Side-chain replacements in a nanobody designed against a cystatin domain-containing protein

The target was a cystatin domain-containing protein from Diphyllobothriidae.

Target sequence: MPGGWRPLSQVEMNSETFREAVTASLEELGDESRGCCSYFLQKVLSGTQQTVAGVRYEWFMKVYPVLLSSNRGCAEVCNAASEETPTYSASAWVKPYADPKKVEVSVRQV

Starting nanobody, numbered sequentially along its chain: EVQLVESGGGVVQPGRSLRLSCAASGFTISDFIMHWVRQAPGKGLEWIGNIFVDGNTLYNPSLKSLVTISRDDSTNTLYLQMNSLRAEDTAIYYCARPSDDDNFWVQDPRDFGYWGKGTLVTVSS

All structures and binding effects described here were predicted by computer, and none was measured in a laboratory.

The first variant put phenylalanine in place of Leu58, in the binder's CDR2 loop, and scored far below the starting design. Leucine had only grazed the target's helical Thr23, and with phenylalanine the complex could not be modelled reliably. The larger, rigid ring may have lacked room. The starting design remained the current lead.

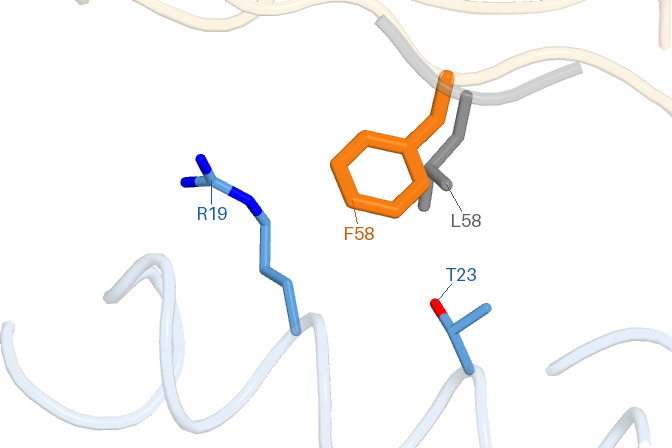
Phenylalanine in place of binder Leu58, with the old side chain gray, the new one orange and target residues Arg19 and Thr23 blue. Each close-up shows one of several predicted models, with close polar atoms joined by dashes; some don't hold up in repeat predictions, and the text doesn't count them.

Tryptophan in place of Phe52, also in CDR2, was predicted to be severely damaging. Phenylalanine had rested against target Arg19, whose flat, charged end suits an aromatic partner. Tryptophan is aromatic too, but it gave no dependable binding arrangement, which suggested that size or shape limited this position.

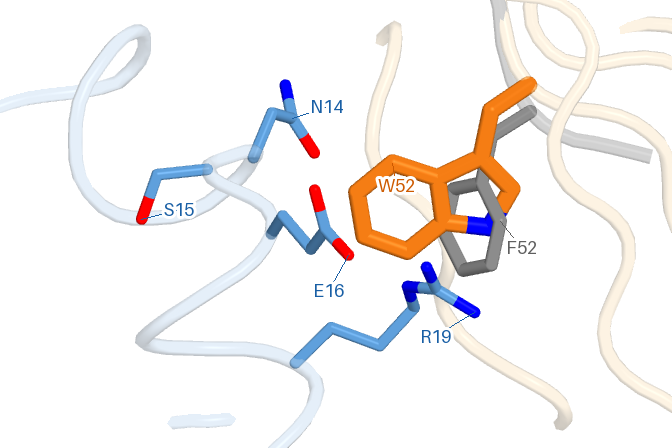
Tryptophan in place of binder Phe52, with target Asn14, Ser15, Glu16 and Arg19.

Asparagine in place of Asp108, in the binder's CDR3 loop, scored level with the current lead and was not kept. Both side chains lay against target strand residues Gln42 and Tyr64, but only aspartate hydrogen-bonded to Gln42. Neither that bond nor the negative charge appeared to bring much net benefit.

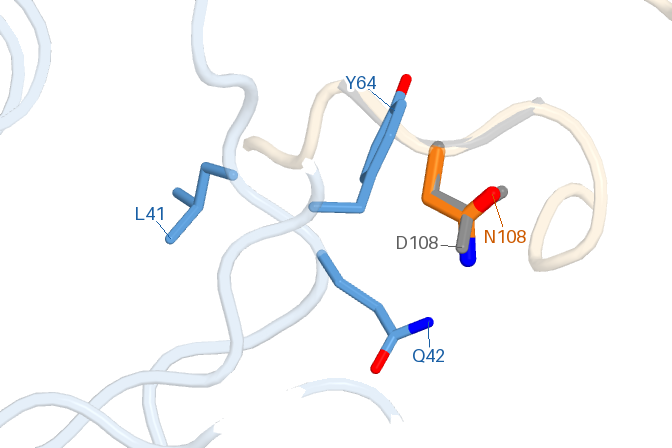
Asparagine in place of binder Asp108, with target Leu41, Gln42 and Tyr64.

With alanine in place of Asp111 in CDR3, the modelled interaction got much stronger. Aspartate had only brushed target Gln42, and alanine made no lasting contact, so direct contacts did not explain the gain. Removing the charge may have eased the cost of shedding water or altered the loop's preferred shape. This variant became the current lead, and Ala111 was carried forward.

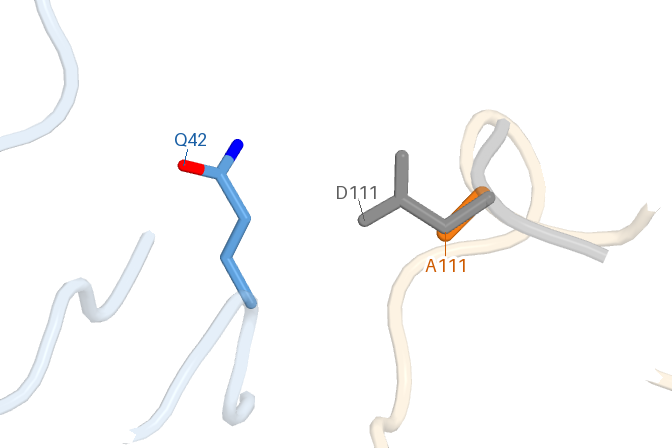
Alanine in place of binder Asp111, with target Gln42.

The next variant combined tryptophan in place of Phe104 with serine in place of Trp105, both in CDR3, and was far inferior by the score. Binder Phe104 had leaned on target Met13. Binder Trp105 had nestled against target Asn14, Arg19, Val22 and Leu41, bridging helix and strand, while hydrogen-bonding to the Met13 backbone and, through its own backbone, to Asn14. The variant could not be placed on the target with confidence. Losing the broad indole ring at 105 was a plausible cause, although the two effects could not be separated.

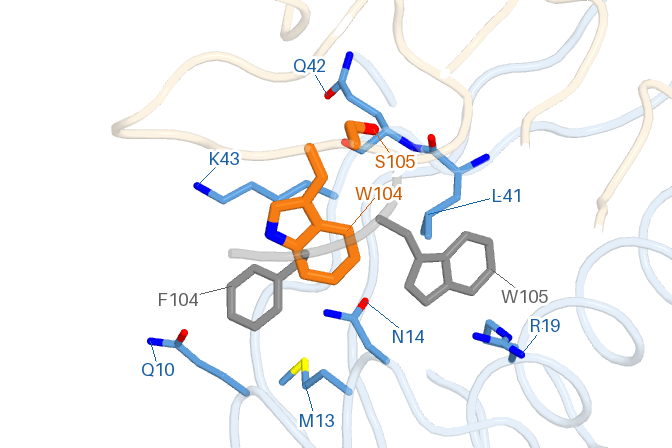
Tryptophan and serine in place of binder Phe104 and Trp105, laid onto the earlier design's pose, with target Gln10, Met13, Asn14, Arg19 and Leu41 among the residues drawn.

Threonine in place of Gln107 in CDR3 scored far below the current lead. Glutamine had lain along target strand residues Phe40 and Leu41. Both its side chain and its backbone hydrogen-bonded to the Leu41 backbone, and its backbone also bonded to target Tyr64. No reliable complex emerged with threonine, which is polar as well but perhaps too short to cover the same surface.

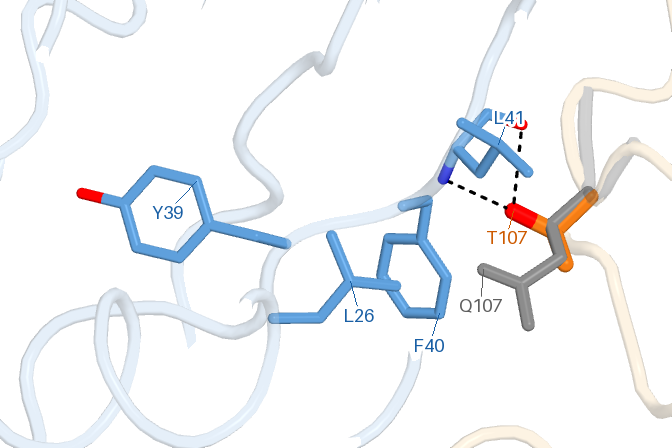
Threonine in place of binder Gln107, with target Leu26, Tyr39, Phe40 and Leu41.

Glycine in place of Arg110 in CDR3 was predicted to be tolerated, with no clear gain, and the current lead stood. Arginine had skimmed target Gln42, while glycine had no consistent partner. That a long, charged side chain could be removed so quietly suggested it contributed little.

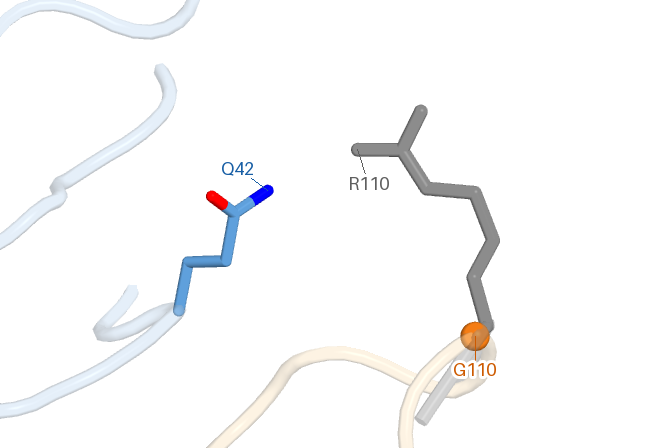
Glycine in place of binder Arg110, with target Gln42.

Phenylalanine in place of Leu58 in CDR2, together with proline in place of Phe104 in CDR3, made the modelled interaction much weaker. The original residues had grazed target Thr23 and rested on target Met13, respectively, whereas the variant had no trustworthy bound structure. Proline may have strained the loop by restricting its backbone, but Phe58 had already been very damaging alone, so proline's share was unknown.

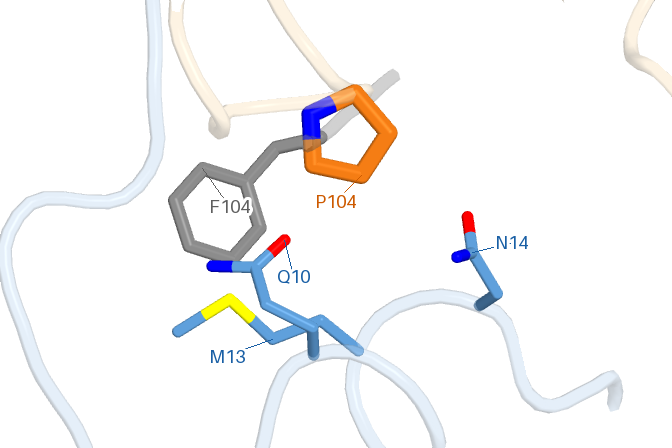
Proline in place of binder Phe104, with target Gln10, Met13 and Asn14.

Valine in place of Trp105 in CDR3 was predicted to be highly damaging. Its contacts could not be assigned because the modelled complex was too uncertain. Although hydrophobic, valine cannot donate the side-chain hydrogen bond that tryptophan gave to the target's Met13 backbone, and it was probably too small to span Asn14, Arg19, Val22 and Leu41 on the target.

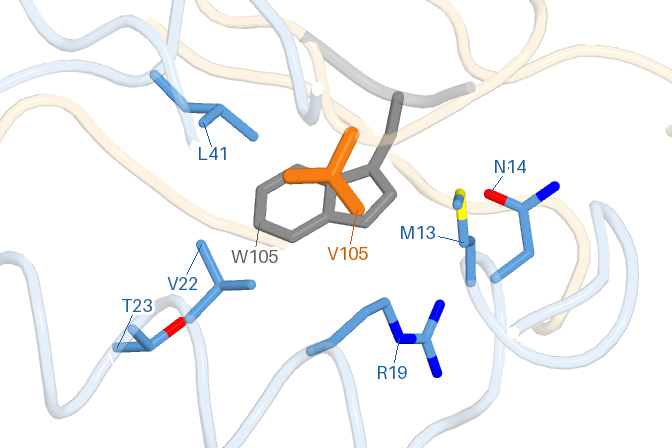
Valine in place of binder Trp105, with target Met13, Asn14, Arg19, Val22, Thr23 and Leu41.

A CDR3 variant with threonine in place of Asn103 and isoleucine in place of Asp108 scored below the current lead. Binder residue 103 exchanged a backbone hydrogen bond to target Asn14 for contact with target Gln10. Binder Ile108 still lay against target Gln42 and Tyr64, but its nonpolar side chain could not hydrogen-bond to Gln42. The binder's Trp105 backbone also lost its bond to Asn14. Since the Gln42 bond had seemed dispensable earlier, the disturbance around Asn14 was a reasonable suspect, though neither replacement was tested alone.

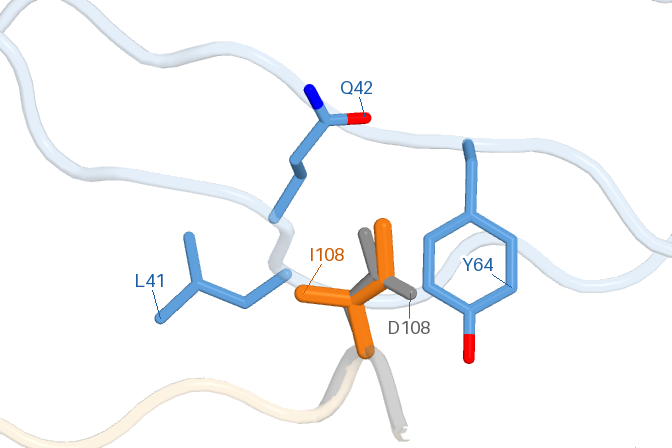
Isoleucine in place of binder Asp108, with target Leu41, Gln42 and Tyr64.

Serine in place of Gln107 in CDR3 was far inferior by the score. The hydrogen bonds to target Leu41 and Tyr64 survived, as did the contact with target Phe40, but the short side chain no longer packed against Leu41. Hydrogen bonding alone therefore seemed insufficient, and glutamine's length probably mattered too.

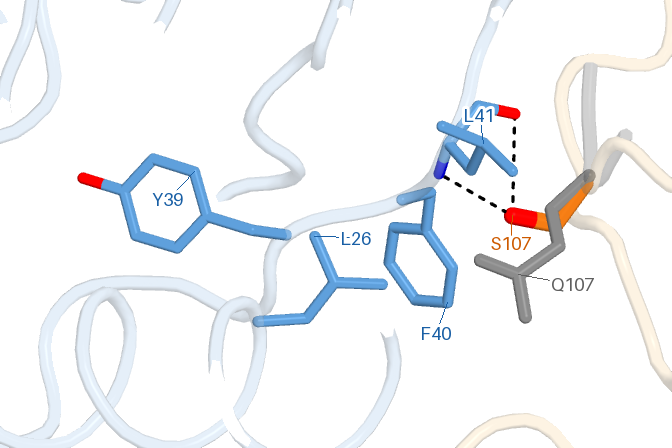
Serine in place of binder Gln107, with target Leu26, Tyr39, Phe40 and Leu41.

With tyrosine in place of binder Gln107, the modelled interaction got much weaker. Glutamine's fit along target Phe40 and Leu41 gave way to an uncertain placement. Tyrosine offers both reach and a polar tip, but its stiff ring may have been unable to follow the path of a slender, flexible chain.

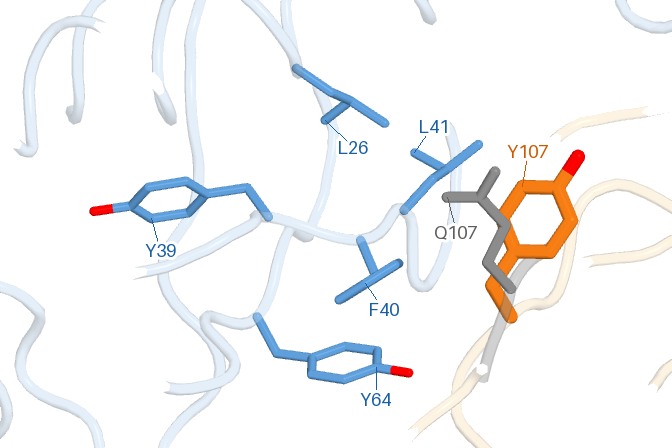
Tyrosine in place of binder Gln107, with target Leu26, Tyr39, Phe40, Leu41 and Tyr64.

Threonine in place of Arg110 in CDR3 left the modelled interaction essentially unchanged and was not adopted. Arginine's glancing contact with target Gln42 disappeared, and nothing persistent replaced it. As with glycine, this pointed to a permissive position at the edge of the interface.

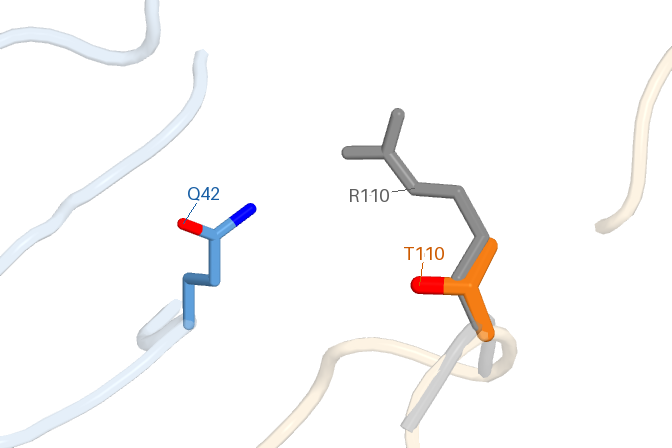
Threonine in place of binder Arg110, with target Gln42.

Isoleucine in place of binder Gln107 scored far below the current lead. No convincing bound arrangement was found. A hydrocarbon side chain might seem suited to target Phe40 and Leu41, but isoleucine lacks the amide that had bonded to the Leu41 backbone, and its branch near the main chain may have crowded the strand.

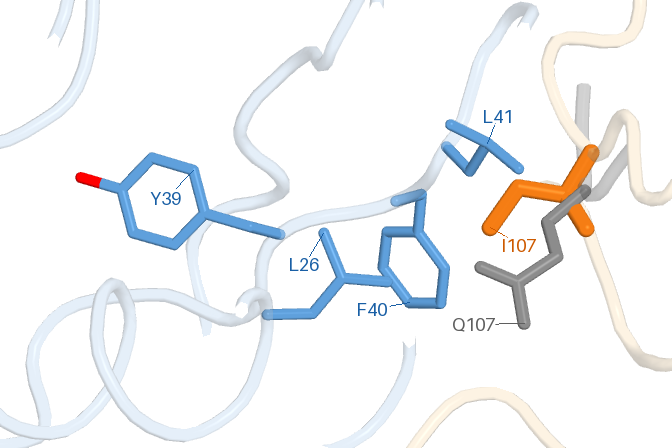
Isoleucine in place of binder Gln107, with target Leu26, Tyr39, Phe40 and Leu41.

Valine in place of Phe104 and threonine in place of Val106, both in CDR3, were together predicted to be advantageous. Binder Val106 had simply rested against target Gln42, whereas threonine, similar in shape but bearing a hydroxyl, hydrogen-bonded to the target backbone at Leu41 and Gln42. The smaller residue at 104 gave up target Met13 and only brushed Gln10 and Asn14. Binder Trp105 also lost its bond to the Met13 backbone and its packing against Asn14. The new bonds to the strand may have outweighed these losses, but the gain belonged to the pair, and both replacements entered the current lead.

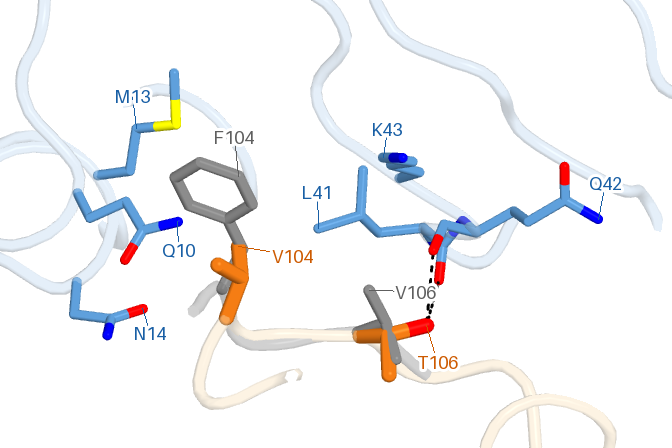
Valine and threonine in place of binder Phe104 and Val106, with target Gln10, Met13, Asn14, Leu41, Gln42 and Lys43.

Glycine in place of Asn56 in CDR2 was superior by the score. Asparagine had made marginal contact with target Glu16 and Arg19, and glycine kept only a light touch on Arg19. The gains appeared in CDR3, where binder Val104 settled against target Met13 and binder Trp105 regained its bond to the Met13 backbone and its packing against Asn14. Glycine's small size and backbone freedom may have let the binder seat better on the helical surface. Gly56 joined the current lead.

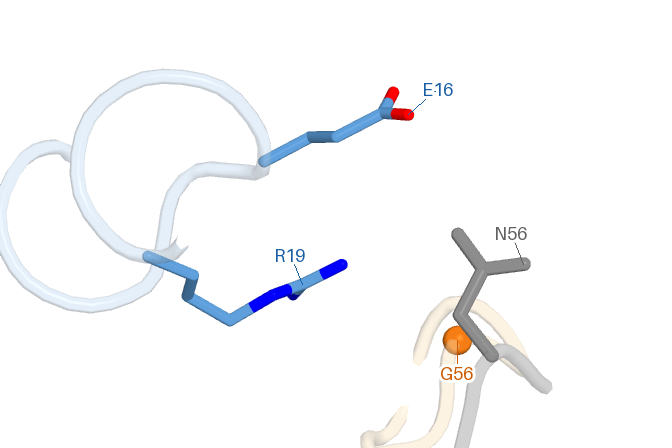
Glycine in place of binder Asn56, with target Glu16 and Arg19.

Asparagine in place of Asp108, now in the CDR3 of this updated binder, scored about the same as the current lead. Once more the hydrogen bond to target Gln42 vanished while packing against Gln42 and Tyr64 persisted, suggesting that shape mattered more than charge here. Aspartate was retained.

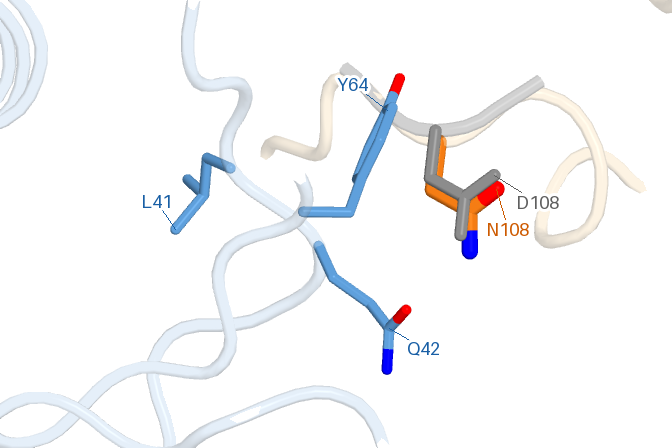
Asparagine in place of binder Asp108, with target Leu41, Gln42 and Tyr64.

Tyrosine in place of Ile33, in the binder's CDR1 loop, was predicted to be tolerated but no better, and was not carried forward. Isoleucine had scarcely reached target Asn14, while tyrosine both pressed against it and hydrogen-bonded to it. The new contacts may only have repaid the cost of taking polar groups out of water.

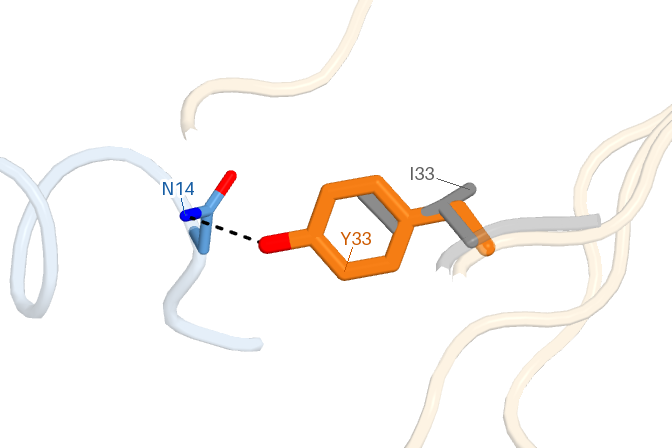
Tyrosine in place of binder Ile33, with target Asn14.

Leucine in place of Gln107 in CDR3 made the modelled interaction much weaker. The binder's position on the target became uncertain. Leucine is close to glutamine in size, but its forked, nonpolar end cannot hydrogen-bond to the target's Leu41 backbone, so bulk alone appeared no more sufficient than serine's polarity had been.

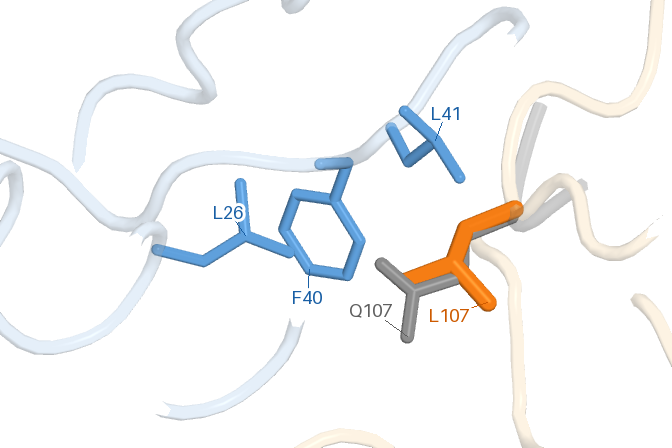
Leucine in place of binder Gln107, with target Leu26, Phe40 and Leu41.

The best design overall carried glycine in place of Asn56, valine in place of Phe104, threonine in place of Val106 and alanine in place of Asp111. It scored far above the starting design, and its interface was predicted with confidence.

Final nanobody sequence: EVQLVESGGGVVQPGRSLRLSCAASGFTISDFIMHWVRQAPGKGLEWIGNIFVDGGTLYNPSLKSLVTISRDDSTNTLYLQMNSLRAEDTAIYYCARPSDDDNVWTQDPRAFGYWGKGTLVTVSS

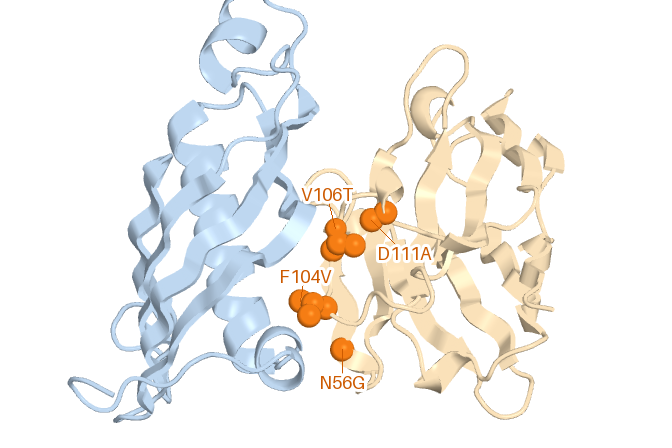
The whole final complex, with the target pale blue, the binder pale orange and the side chains that differ from the start as orange spheres.

Against this target, the predictions favored a CDR3 that joined the helical surface to the neighboring strand. Binder position 105 called for tryptophan, with a broad ring and a hydrogen bond to the target's Met13 backbone. Position 107 called for glutamine, apparently because it combined packing along target Phe40 and Leu41 with a polar end that bonded to the backbone. Valine at 104 and threonine at 106 were favored as a pair, and aspartate or asparagine served equally at 108.

Around this core, the favored design kept binder Phe52 against target Arg19, a salt bridge from binder Asp54 to the same arginine, and backbone hydrogen bonds from binder Asn103 and Trp105 to target Asn14. The binder's framework residues Trp47, Asn60 and Pro61 lay against target Phe40, although they, like Asp54, were never varied. At the margins, the predictions preferred small, uncharged residues at binder positions 56 and 111, and were indifferent to the replacements tried at 33 and 110. They argued against larger aromatic residues at 52 or 58, a small side chain at 105, threonine at 103 paired with isoleucine at 108, and any short, aromatic or purely hydrophobic substitute tried for Gln107.